User: The target is a CbrC family protein from an unclassified Streptomyces, possibly just one domain: MSTNLPYFRYHPDPVASESIRESAETCACCNLNTGWIYTATFFTAQDVSGRFCPWCIADGSAAERFEGEFTDAYGLDSVSEETLVQVTRRTPGFHAWQDPHWLVHCNDAAAFIGEVGYTELAAHPEALDQLRLDLRMSGWHDASQLDTFLTHLGQGASAMLFRCTVCGTHLAYADAS

The starting design is a 64-residue minibinder: VRRERADPYYTPLPERYRLRLERYREQLRDIDAFDPESFPSEELYRGFIRVLIARLERRLEYYR

Where does it sit?

Model: All structures and outcomes here are computed predictions, untested by experiment. The binder's first helix lies against target loops bearing Asp72, Gln98 and Asp99. Its second helix covers a hydrophobic patch formed by target Leu135, Trp140 and Phe149, then extends to target Tyr74.

User: What does P8L/L13M/E37L/R59Y do to the binder?

Model: Predicted affinity decreases, and the pose shifts. In the second helix, Tyr59 keeps arginine's packing against target Tyr74 but hydrogen-bonds to target Asp77 instead of His101. In the first, Met13 loses leucine's contacts with target Phe43 and Asp72. Either change could contribute, while the two loop positions only graze the target. The starting design remains the parent, the best so far, on which the next variant is built.

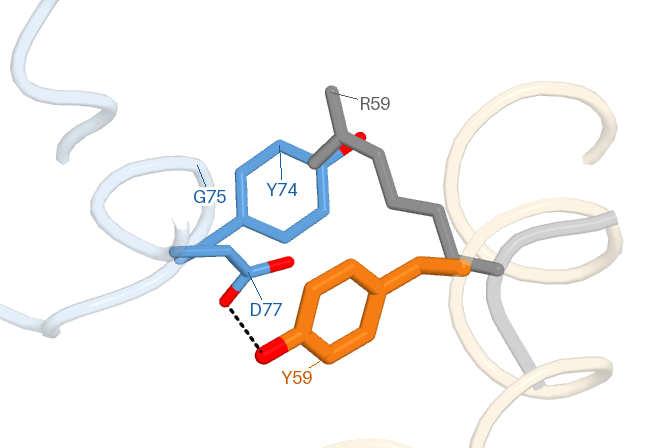
R59Y near target Tyr74 and Asp77, with the old binder overlaid on the new pose, the old side chain gray, the new orange and target residues blue. Here and below, any dashes link polar atoms that lie close in one sampled model; the discussion ignores those that don't recur across predictions.

User: And Y10R/Y17F/D30N/S38R?

Model: This variant outperforms the parent in silico and replaces it. Where serine merely brushed the target, binder loop residue Arg38 hydrogen-bonds to target Gly156 and Ser177, plausibly helped by its longer reach. Binder Phe17 gives up tyrosine's hydrogen bond to target Asp72, which now forms a salt bridge with binder Arg59. Binder Arg10 loosens contact with target Asp47, and Asn30 has no steady partner. No mutation can be credited alone.

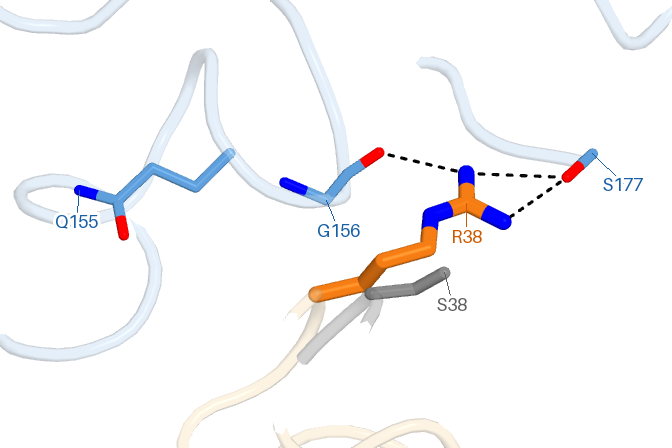
S38R beside target Gln155, Gly156 and Ser177.

User: How does Y9I/R20T/F34P fare?

Model: Predicted affinity is about unchanged, so the parent stays. In the first helix, Thr20 loses arginine's hydrogen bonds to target Gln98 and salt bridge to Asp99. Binder Ile9 gains backbone hydrogen bonds with target Phe42 and Thr44, which may compensate.

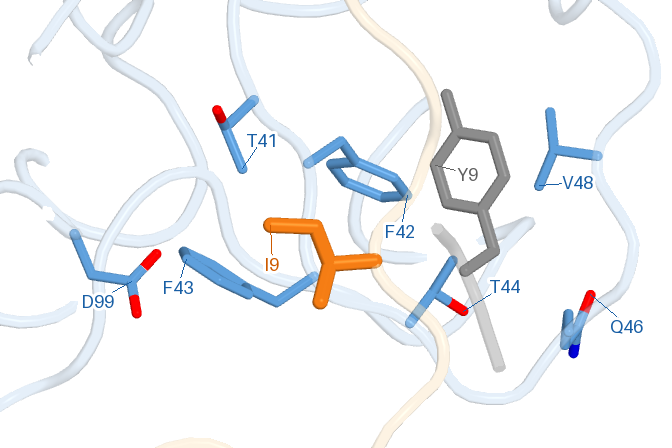
Y9I among target Thr41, Phe42, Phe43 and Thr44.

User: What about D7T/L13D?

Model: It performs much like the parent in silico and is not kept. Binder Asp13 abandons leucine's packing against target Phe43, Asp72 and Asp99, while Thr7 skims target Thr41. The pose shifts, and binder Tyr62 engages target Asp77. The leucine seems dispensable in this combination.

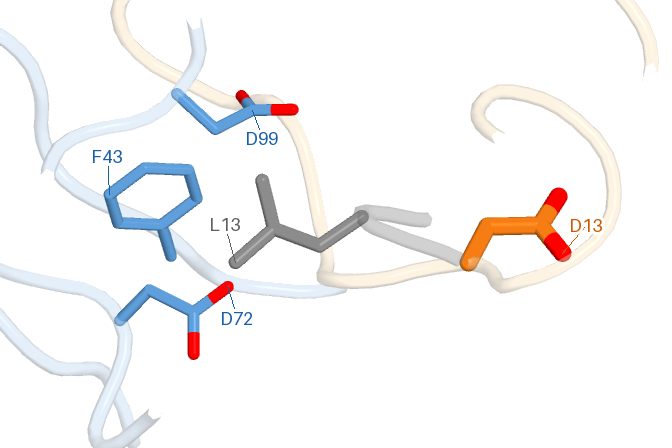
L13D with target Phe43, Asp72 and Asp99.

User: What happens with R5S/L13T/R59M?

Model: Predicted affinity decreases. Binder Met59 still lies against target Tyr74, but an uncharged side chain cannot reproduce arginine's salt bridge to target Asp72, and the hydrogen bond to Pro100's backbone also goes. Binder Thr13 loses leucine's packing. A new backbone bond between binder Ser5 and target Thr39 apparently falls short of compensating.

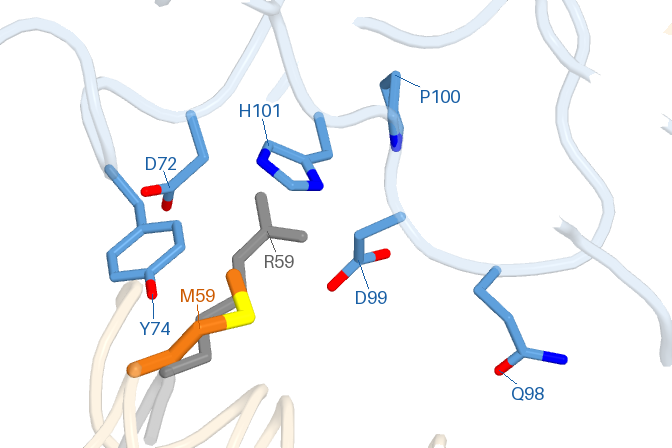
R59M near target Asp72, Tyr74 and Pro100.

User: And R16F/E43Q/F48M?

Model: It underperforms in silico. In the first helix, Phe16 trades a salt bridge with target Asp99 for packing against Phe43 and Pro100. In the second, Met48 stays on the hydrophobic patch but loses target Asp175 and Ala176. The missing charge or the missing broad ring could be responsible. Binder position 43 remains marginal.

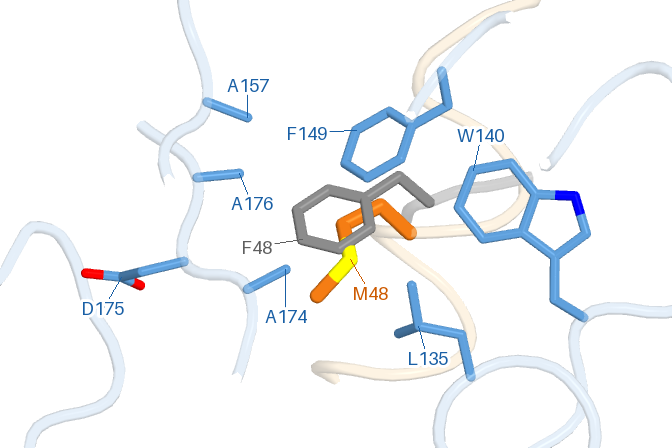
F48M among target Leu135, Trp140, Phe149 and Ala174.

User: How about D7W/R59H?

Model: Predicted affinity decreases sharply. Binder His59, shorter than arginine and usually neutral, retains target Tyr74 but loses the bonds to Asp72 and Pro100. The pose shifts, taking binder Leu13 off target Phe43 and Asp72. Bulky binder Trp7 makes only glancing contact, though it may share the blame.

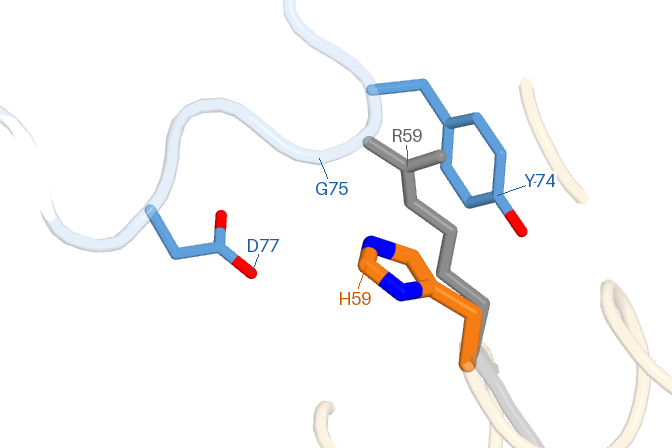
R59H near target Tyr74 and Asp77, with the old binder overlaid on the new pose.

User: What does R16V/E43D/V51T give?

Model: The variant underperforms the parent in silico. Val51, in the second helix, nestles against target Leu135, Ser138 and Trp140; threonine exchanges that packing for a hydrogen bond to Trp140. A hydroxyl may suit this greasy spot poorly, but binder Val16 also forfeits the salt bridge to target Asp99.

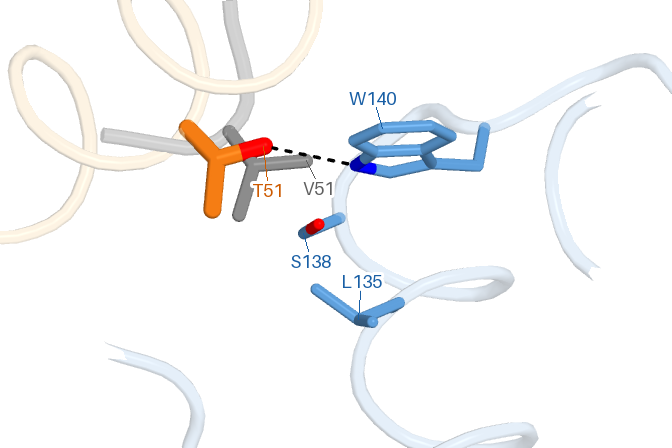
V51T beside target Leu135, Ser138 and Trp140.

User: And R3G/V51W?

Model: Predicted affinity decreases. Binder Trp51 reaches target Ala174 but leaves Ser138 and Trp140, and binder Arg55 loses its hydrogen bond to that alanine's backbone, suggesting crowding. Binder Gly3 also lacks arginine's packing against target His95 and salt bridge to Glu115.

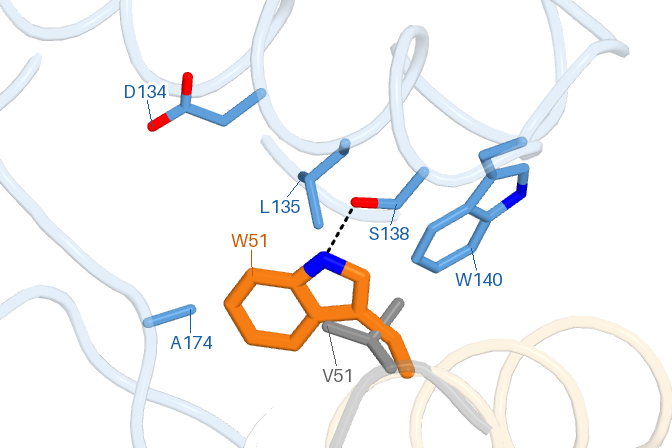
V51W among target Leu135, Ser138, Trp140 and Ala174.

User: What about R16Y/E37Q/R38P?

Model: In silico, it underperforms. Binder Pro38 still touches target Gly156, but proline has no hydrogen-bond donor, and the bonds to target Gly156 and Ser177 disappear. Binder Tyr16 loses the salt bridge to target Asp99. Binder Arg55 and Arg59 take up that aspartate, apparently without making up the difference.

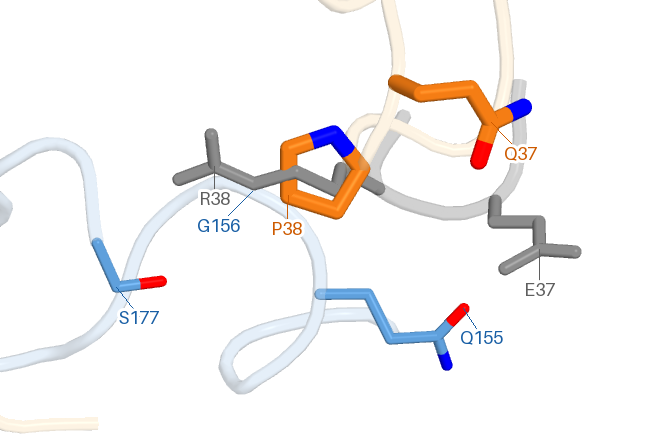
R38P and E37Q near target Gln155, Gly156 and Ser177.

User: How does L13V/V51I compare?

Model: Predicted affinity decreases. Binder Val13 keeps target Phe43 but no longer reaches Asp72 or Asp99, and binder Ile51 has the same partners as valine. Since losing the packing at binder position 13 is tolerated in D7T/L13D, the contacts give no clear explanation.

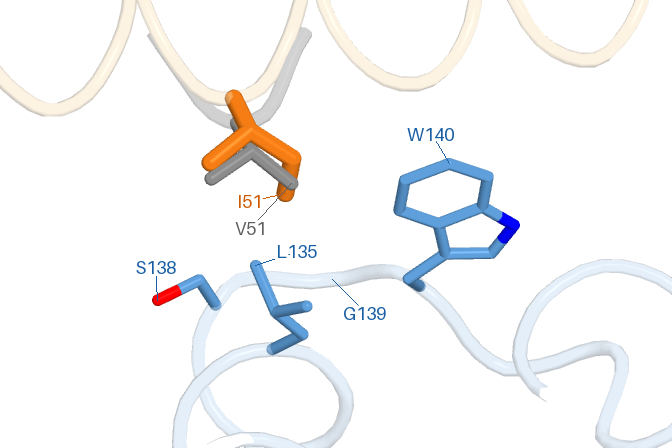
V51I with target Leu135, Ser138 and Trp140.

User: And Y9V/R38S/V51L?

Model: This combination underperforms in silico. Binder Ser38 keeps a backbone bond with target Gly156 but loses Ser177. Binder Leu51 slips off target Leu135, and Val9 only grazes target Phe42, where tyrosine rested. Any of these losses could matter.

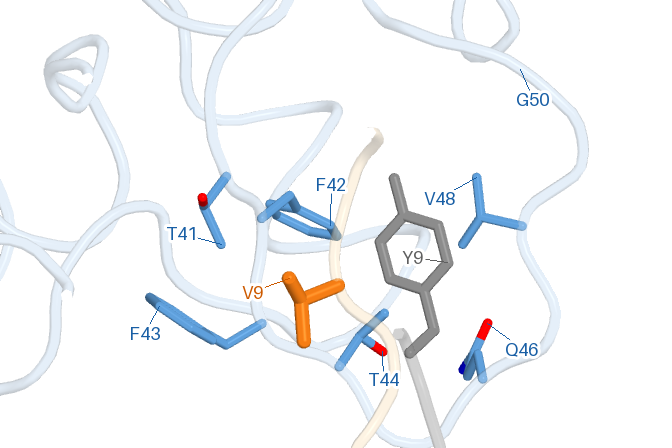
Y9V near target Thr41, Phe42 and Phe43.

User: What comes of R3Q/D7W/F17N?

Model: Predicted affinity decreases, and the binder shifts. Its Gln3 loses target His95 and Glu115, and the smaller, polar Asn17 scarcely reaches target Asp99. These losses may outweigh binder Trp7's new packing against target Thr41 and Phe42.

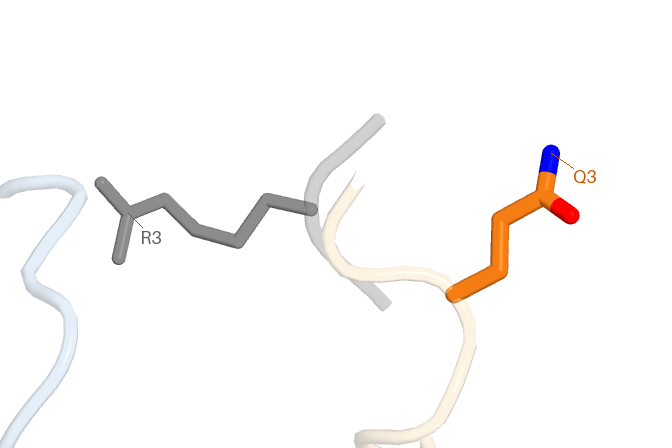
R3Q, with the old binder overlaid on the new pose and no target residue close enough to draw.

User: What about T11S/I31G?

Model: Predicted affinity increases, making this the new parent. Neither loop position has steady target contact before or after. The pose shifts, bringing binder Pro12 against target Phe43 and Thr44, and binder Arg16 against target Asp99. Smaller loop residues may let the binder settle differently, but their own contacts do not explain the gain.

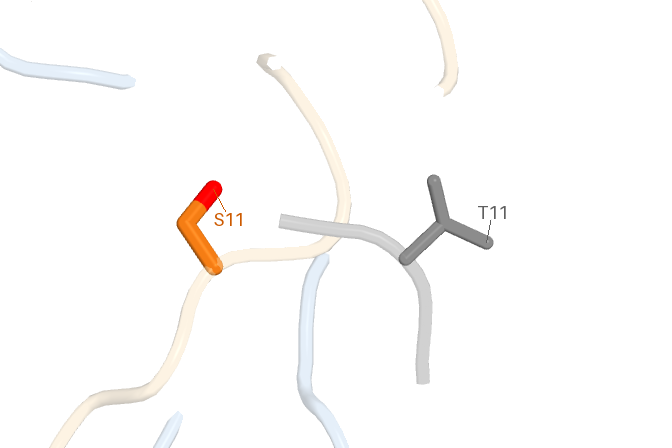
T11S, with the old binder overlaid on the new pose and no target residue close enough to draw.

User: And E37Q/R58M?

Model: Predicted affinity holds about level, and the parent stays. In the second helix, Met58 loses arginine's hydrogen bond to target Ser138, suggesting that bond contributes little. Binder Gln37 brushes target Gln155 just as glutamate does.

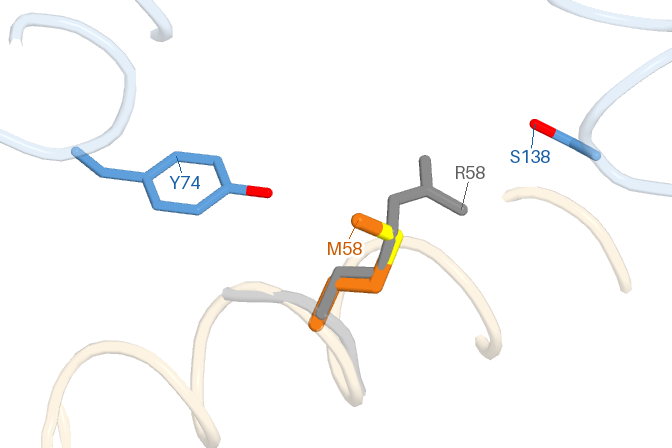
R58M with target Tyr74 and Ser138.

User: How does Y9I/F17Y/R20V do?

Model: It underperforms the parent in silico. Binder Val20 loses the bonds to target Gln98 and Asp99, while Tyr17 regains a hydrogen bond to target Asp72. Binder position 9 moves from target Glu67 and Arg89 to Phe42 and Val48. The similar Y9I/R20T/F34P is neutral on the earlier parent, so the cost may depend on context, including the pose shift seen here.

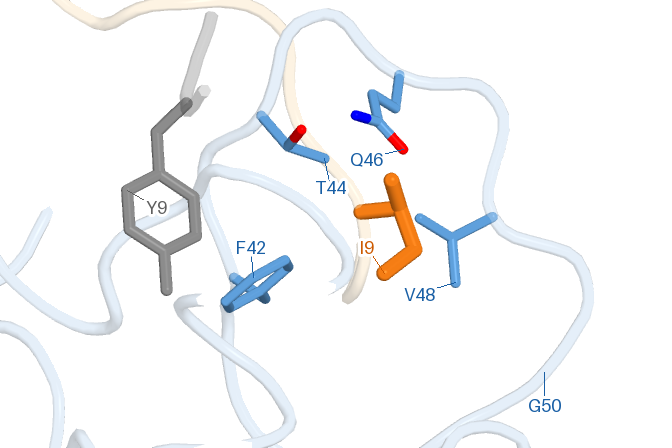
Y9I near target Phe42 and Val48, with the old binder overlaid on the new pose.

User: What does D7P/A33G/F34Y do?

Model: Predicted affinity increases, and these mutations are carried forward. Binder Pro7 just skims target Glu69, and binder Gly33 and Tyr34, like their predecessors, have no steady target partner. Proline restricts a backbone and glycine frees it, so loop shape may matter, but the contacts leave the result unexplained.

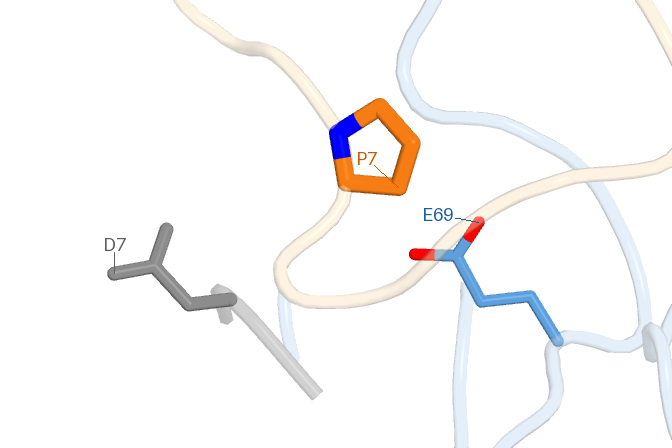
D7P near target Glu69, with the old binder overlaid on the new pose.

User: Which design is best overall?

Model: That last variant, which far outperforms the start in silico and has a confidently predicted interface: VRRERAPPYRSPLPERFRLRLERYREQLRNGDGYDPERFPSEELYRGFIRVLIARLERRLEYYR

It carries D7P/Y10R/T11S/Y17F/D30N/I31G/A33G/F34Y/S38R.

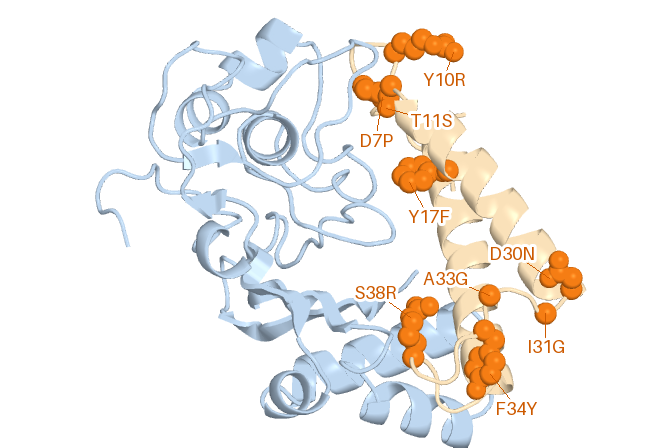
The final complex, with the target pale blue, the binder pale orange and side chains that differ from the start as orange spheres.

User: What does this target want from a binder?

Model: Every variant combines mutations, so individual preferences are inferences. The predictions favor binder Leu44, Phe48 and Val51 on the hydrophobic patch around target Trp140. Position 51 seems to need something small and nonpolar, since variants with threonine, isoleucine, leucine or tryptophan all underperform in silico.

Around that patch, the predictions favor binder arginines: Arg16 facing target Asp99, Arg59 spanning target Asp72, Tyr74 and Pro100, and Arg38 reaching target Gly156 and Ser177. Evidence for binder Arg20 is mixed, and Arg58 looks replaceable. Binder Tyr24 and Tyr63 hydrogen-bond to target Gln98 and Asp72 respectively, though no variant tests them.

Loop changes with little direct contact can also raise predicted affinity. The changes to avoid, by these predictions, are removing the arginine at binder position 16, 38 or 59, making position 51 larger or polar, and, more tentatively, giving up the ring at 48.